# Side-chain preferences of a helical minibinder against a DUF1833 protein

A loop phenylalanine sits beside strands bearing small and hydrophobic side chains on the target, a DUF1833 family protein from Ruegeria. A 69-residue minibinder meets this site with two helices. All structures and outcomes here are computed, not measured.

Target sequence: MSRPASRATKRARTALTPEDTQLAALEISHPDISRRVRIINDAPKRDRRIGRYKYKALGFNARIADDRPGRRPAAELSIDNVGREIIQWIDQAQATRTGIHGISVRVMAVTARGLAPVVAPDYDVSMGVLSITAKSRHVTAVLGFDPQIGRPAVMMRHDPATSPGLF

Starting binder sequence: SKAALRAEKREFERLVRIMSWLLGLQYRQAVAADGEKAEEYKKEYEEKLAKLLRLGGEYIQELEERIAQ

The two are predicted to dock like this:
């Protein structure tokens, strides 16, 4: 029931609301920071509520970075139009004992019905962060699951922000 | 060590599954927003998924070869 422009519209139900949409949302957390960052990828730029929390409308995308010889392909998550509050959150996380390795990214599939609050996501999964690059309005995170496997000694040679081949 | 390589393979296999799911969600979101371009979005999705599976599979194979040594 997650596709309002589906085949069901062709058969008998022509009255499905155009506001039933599938969206992706993020909840970014750190065990030493009580505040969480909550984002929803809504093209009309509308903040939405999922459960008890408000999610800010910002664009984000996932991708696999291009080949690097003999290296783990980078699974990247990028966030556009990032404001000061998110940059400050990242700075705060970096200053903790665990740093960026304590960051957890929960990705959610959400079905939105107009502007009504969403009770719960349809599906969610949590991932860790191996590295993070922030510039004034754009954040890119390399995703992973085990902070101990991704400790600095393994990552030092392959920091995407410092690789000579990046342009 | 072989234990570290096996952990890396398991973690990466899980990551490939999650990325595949995200690509599918992005495709469905694009079609829902603009159904007139559904065929274009399907082609883009299939190309991205093929790249993910190729690069992911190549890396997993490299890890398996190192584990076998």
């Amino acid at each position: 029931m997650s596709r309002p422009a589906s085949r069901a519209t062709k058969r008998a139900r022509t009255a499905l609301t155009p506001e039933d949409t599938q969206l992706a949302a993020l909840e970014i957390s750190h065990p030493d920071i009580s505040r969480r960052v909550r984002i929803i990828n809504d093209a009309p730029k509308r903040d939405r509520r999922i459960g008890r929390y408000k999610y800010k409308a910002l664009g984000f995308n996932a991708r696999i970075a291009d080949d690097r010889p003999g290296r783990r392909p980078a699974a990247e998550l990028s966030i556009d139009n990032v404001g000061r509050e998110i940059i400050q959150w990242i700075d705060q996380a970096q200053a903790t004992r665990t740093g960026i390795h304590g960051i957890s990214v929960r990705v959610m599939a959400v079905t939105a019905r107009g502007l009504a609050p969403v009770v719960a996501p349809d599906y969610d999964v949590s991932m860790g962060v191996l590295s993070i690059t922030a510039k004034s309005r754009h954040v890119t995170a390399v995703l992973g699951f085990d902070p101990q496997i991704g400790r600095p000694a393994v990552m030092m040679r392959h920091d995407p922000a410092t690789s000579p081949g990046l342009f | 060590s072989k234990a570290a390589l096996r952990a890396e393979k398991r973690e990466f296999e899980r990551l490939v599954r999650i990325m595949s799911w995200l690509l599918g969600l992005q495709y469905r979101q694009a079609v829902a927003a603009d159904g007139e371009k559904a065929e274009e979005y399907k082609k883009e999705y299939e190309e991205k998924l093929a790249k993910l599976l190729r690069l992911g599979g190549e890396y997993i194979q490299e890890l398996e070869e190192r584990i076998a040594q």

Initially, binder helix 1 lies against the strands and that phenylalanine, target F145, while helix 2 meets target I64 and the loop beyond it. Each trial is compared with the baseline, the best design up to that point.

## 1. E11H

E11H, in helix 1, outperforms the starting design in silico by a wide margin and becomes the baseline. The glutamate rests against target F145, whereas histidine hydrogen-bonds to that residue's backbone and packs against target P147. This polar anchor may explain the gain, although the whole pose also shifts: binder F12 reaches target F145, and binder M19 leaves target A62 and R63.

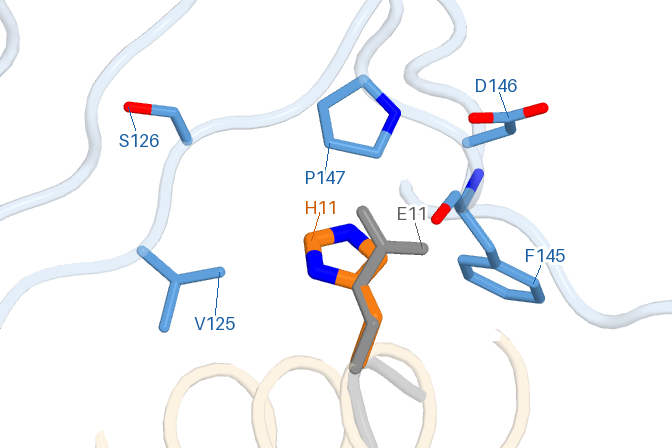
E11H near target S126, F145 and P147, with the old binder laid onto the new pose (old side chain gray, new orange, target residues blue). Dashes in these pictures mark polar contacts in a single prediction; a bond that most other predictions lack is treated as absent in the text.

## 2. R14L+M19Q

R14L+M19Q underperforms the baseline severely in silico and is dropped. In the baseline, these helix 1 residues contact target V125 and A75, respectively. The variant cannot be placed reliably, so its contacts are unknown. Burying a polar amide in place of methionine could be costly, but losing the arginine may matter too.

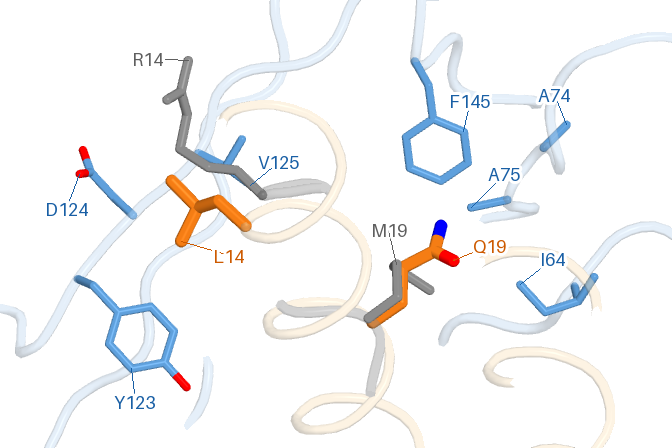
R14L+M19Q with target residues including A75, V125 and F145.

## 3. L15A

With L15A, the binder outperforms the baseline in silico, and the mutation is kept. Leucine touches target M127 and F145; alanine retains the F145 contact. Binder V16 and M19 now also reach F145, and binder H11 meets target D146. A smaller side chain plausibly lets helix 1 settle closer to this loop.

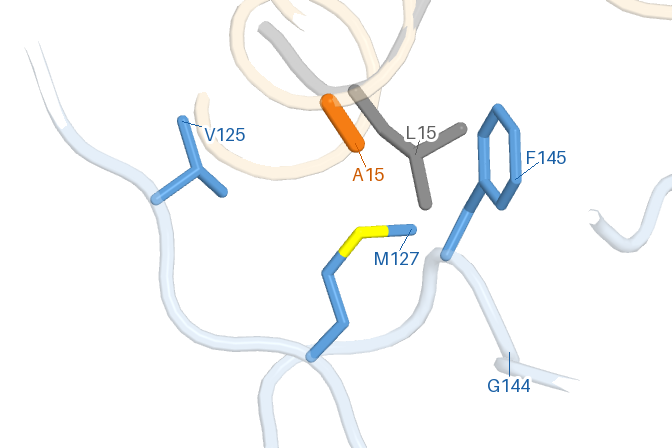
L15A beside target V125, M127, G144 and F145.

## 4. F12A+K48Q

The pair F12A+K48Q outperforms the baseline in silico and is carried forward. In helix 1, F12 packs against target P73 and F145, while alanine only grazes F145. In helix 2, K48 scarcely reaches the target, but glutamine lies against target R63 and hydrogen-bonds to the backbone of target I64. Binder K51 loses contact with target D66. A neutral amide probably suits the arginine's neighborhood better than lysine does, though neither mutation is tested alone.

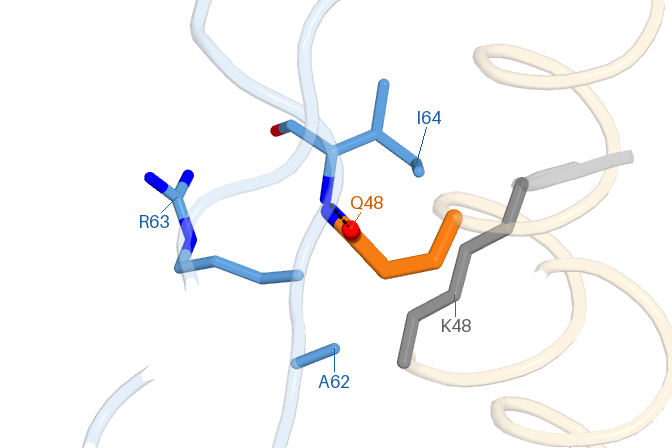
K48Q alongside target A62, R63 and I64.

## 5. A4E

A4E matches the baseline in silico and is not retained. Near the start of helix 1, neither alanine nor glutamate holds a lasting target contact, so the added charge appears to have no partner.

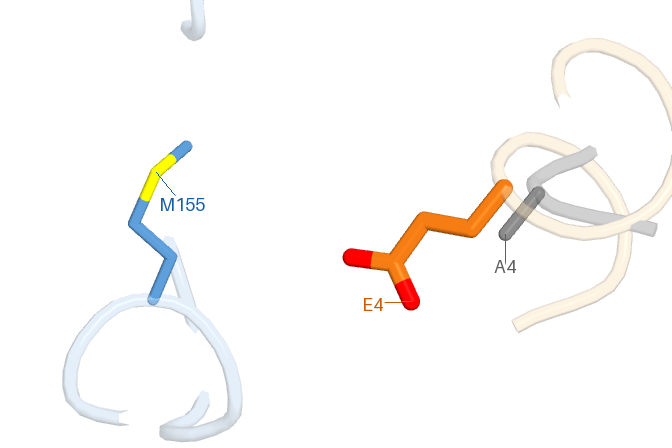
A4E shown with target M155.

## 6. R66Y

In silico, R66Y performs about as well as the baseline, which stands. The arginine, near the end of helix 2, lies close to the like-charged target R72; tyrosine makes no persistent contact. Any repulsion relieved here is presumably minor.

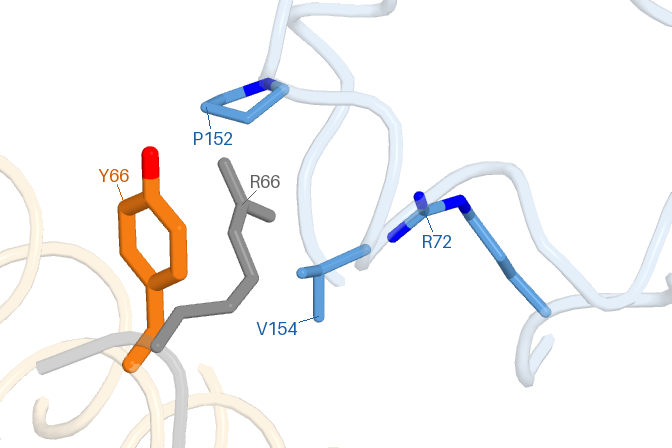
R66Y with target R72, P152 and V154.

## 7. H11Q+I18M

H11Q+I18M ties with the baseline in silico and is set aside. Glutamine keeps histidine's hydrogen bond to the backbone of target S126 and its contact with target P147, but loses the bond to target F145. Methionine covers the same target residues as isoleucine: V107, M108 and Y123 through V125. Each replacement seems to preserve much of its predecessor's role.

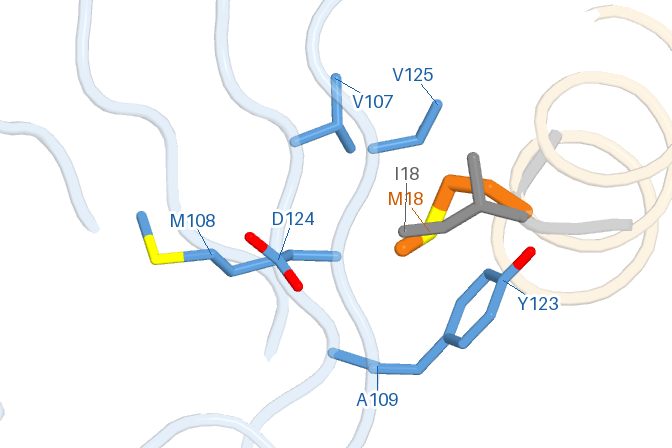
I18M among target V107, M108, Y123 and V125.

## 8. Q29K

Q29K leaves performance in silico essentially unchanged and is not adopted. Late in helix 1, both side chains merely brush target Q22, L23 and N41, probably too lightly for the charge to matter.

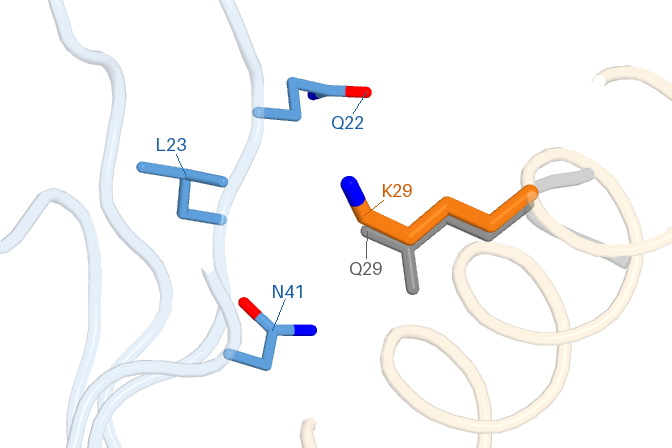
Q29K near target Q22, L23 and N41.

## 9. R17V+Y59K

The R17V+Y59K variant is level with the baseline in silico and goes no further. In helix 1, valine preserves arginine's contact with target Y123. In helix 2, lysine still touches target P73 and F145, exchanging tyrosine's contact with target R72 for a salt bridge to target D146. Binder H11 loses its backbone bond to F145, so gains and losses may cancel.

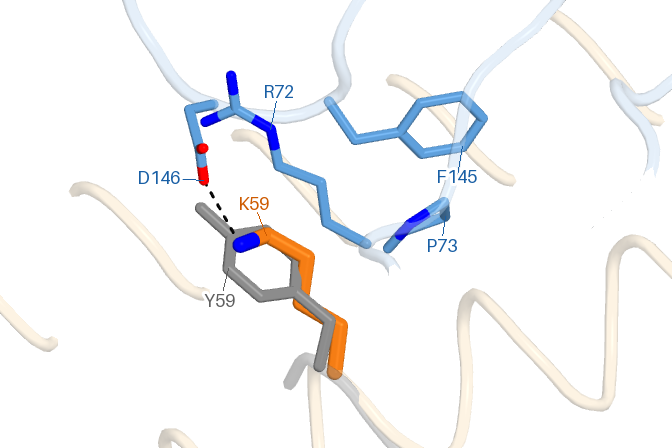
Y59K amid target R72, P73, F145 and D146.

## 10. A15V+L23Y

Combining A15V+L23Y brings no clear change in silico, and the baseline stays. Valine touches target M127 and F145, as alanine does in the current baseline. Further along helix 1, tyrosine replaces leucine's packing against target I64 with a hydrogen bond to its backbone and contacts with target A62 and R63. These additions may be offset by binder H11 losing its bond to target F145 and binder V16 leaving that residue.

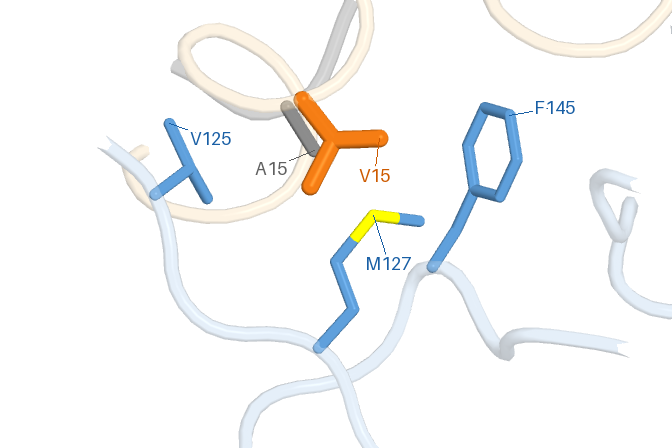
A15V next to target V125, M127 and F145.

## 11. Q26G

Q26G performs on a par with the baseline in silico and is not kept. The helix 1 glutamine contacts target N61 and A62 and hydrogen-bonds to the latter's backbone. Glycine gives up all of this and generally destabilizes helices, so the contacts do not explain the tolerance.

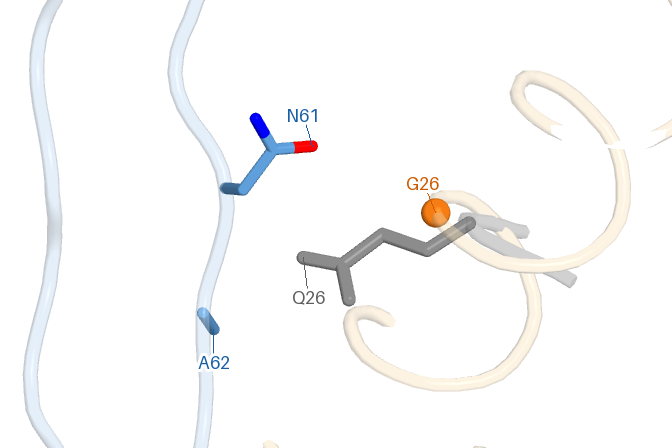
Q26G opposite target N61 and A62.

## 12. I18M+W21F

I18M+W21F neither outperforms nor underperforms the baseline in silico, so both helix 1 residues remain as they were. Methionine adds target A109 to isoleucine's contacts. Phenylalanine keeps tryptophan's contacts with target L23 and A109 but loses target A24. This strand surface apparently accepts hydrophobic groups of different shapes.

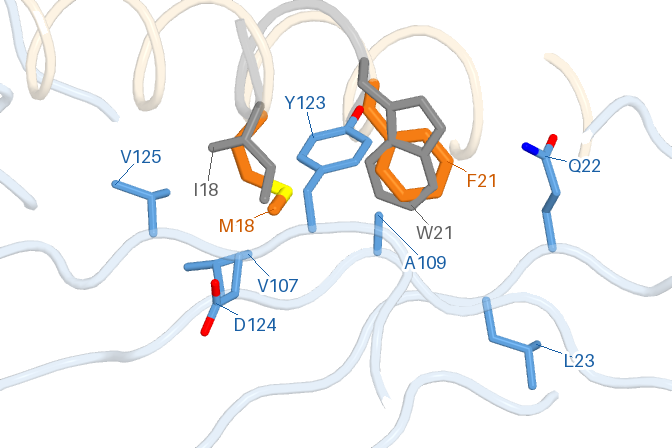
I18M+W21F against target residues including L23, V107, A109 and Y123.

## 13. L55Q

The in silico result for L55Q is comparable to the baseline's, and leucine is retained. On helix 2, it packs against target P73; glutamine instead hydrogen-bonds to target D67 and the backbone of target A65. The loop seems to offer polar and nonpolar contacts of similar value.

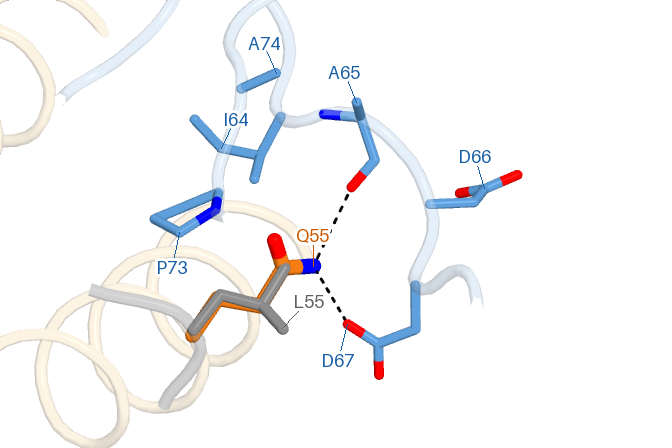
L55Q with target residues including A65, D67 and P73.

## 14. L55F

L55F also matches the baseline in silico without replacing it. The larger ring keeps target P73 and reaches target I64 and R68. Binder E58 gains a salt bridge to target R68, while binder R54 loses one to target D67. The broader packing brings no evident advantage, perhaps because this loop accommodates several arrangements.

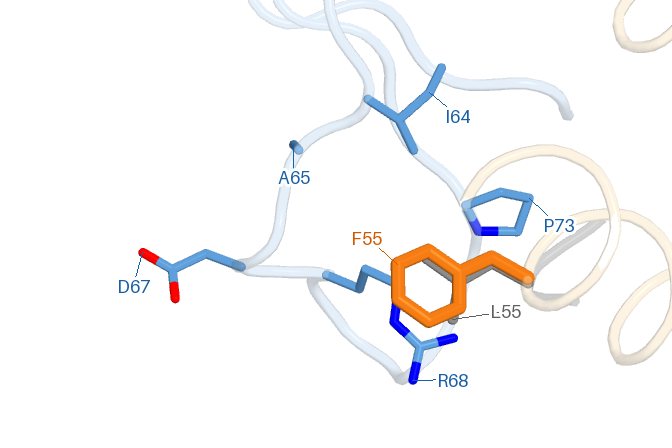
L55F near target I64, D67, R68 and P73.

## 15. Q29T+K51L

Q29T+K51L comes out roughly even with the baseline in silico and is left behind. Threonine loses glutamine's glancing contacts. In helix 2, leucine keeps lysine's contact with target I64, adds target D66 and removes a positive charge near target R63. Binder Y59 gains a hydrogen bond to target D146, but binder R54 loses its salt bridge to target D67, possibly balancing the gains.

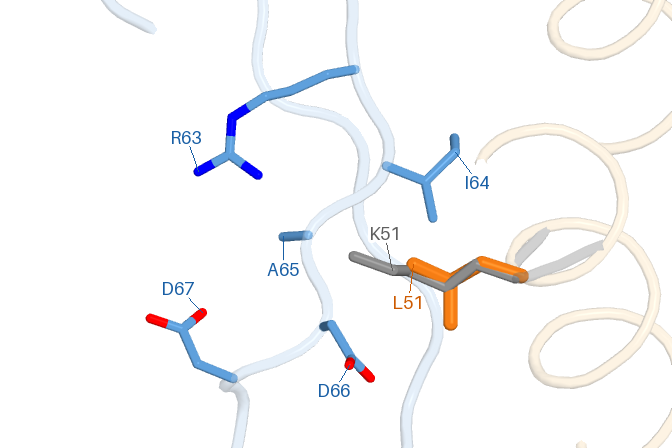
K51L beside target R63, I64 and D66.

## 16. Q29N

With Q29N, performance in silico is about the same, and the baseline holds. The shorter amide has no stable target contact, where glutamine skims target Q22, L23 and N41. Together with the lysine and threonine variants, this suggests that binder position 29 contributes little.

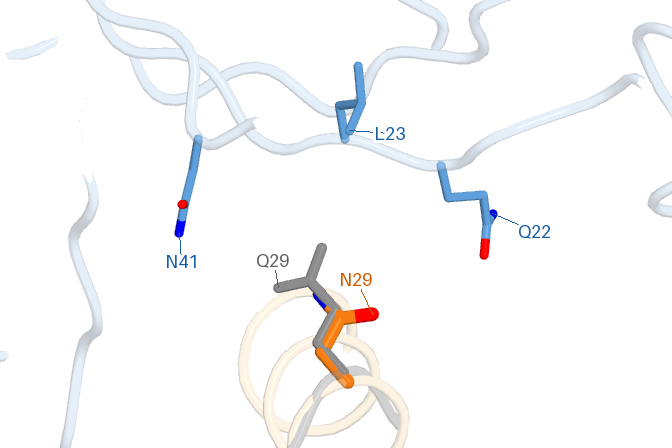
Q29N shown with target Q22, L23 and N41.

## The best design and what the target favors

The best design in the series carries E11H+F12A+L15A+K48Q. It far outperforms the start in silico, and its interface is predicted with confidence.

Final binder sequence: SKAALRAEKRHAERAVRIMSWLLGLQYRQAVAADGEKAEEYKKEYEEQLAKLLRLGGEYIQELEERIAQ

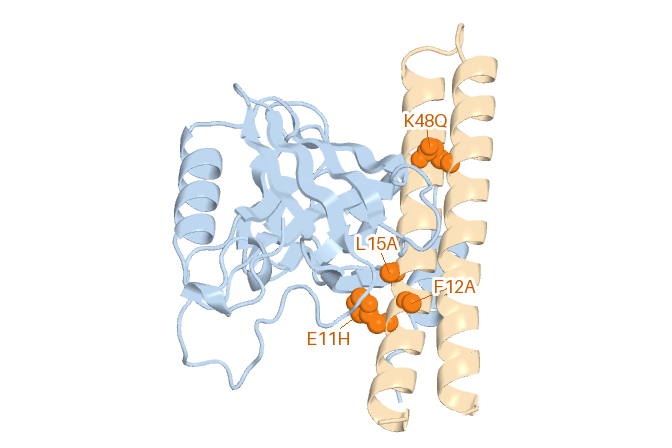
The whole final complex, with the target pale blue, the binder pale orange and side chains that differ from the start as orange spheres.

The predictions favor a helix 1 fitted closely around target F145. Binder position 11 suits a neutral side chain that can hydrogen-bond to the target backbone: histidine reaches target S126 and F145, and glutamine is tolerated in a paired mutation. Position 15 favors alanine over leucine, with valine likewise tolerated in a pair. Hydrophobic binder residues I18, M19, W21, L22 and L25 cover the strands, with some freedom of shape at 18 and 21, while binder R14 hydrogen-bonds to target Y123 and D124.

On helix 2, the predictions favor glutamine at 48, bonded to the backbone of target I64, in combination with alanine at 12 on helix 1. Binder L52 and Y59 add packing around target F145. Binder positions 4, 26, 29, 55 and 66 tolerate the replacements tried, and added contacts need not improve a design. The modelled outcomes argue against glutamate at 11, leucine's bulk at 15, and the combination of leucine at 14 with glutamine at 19.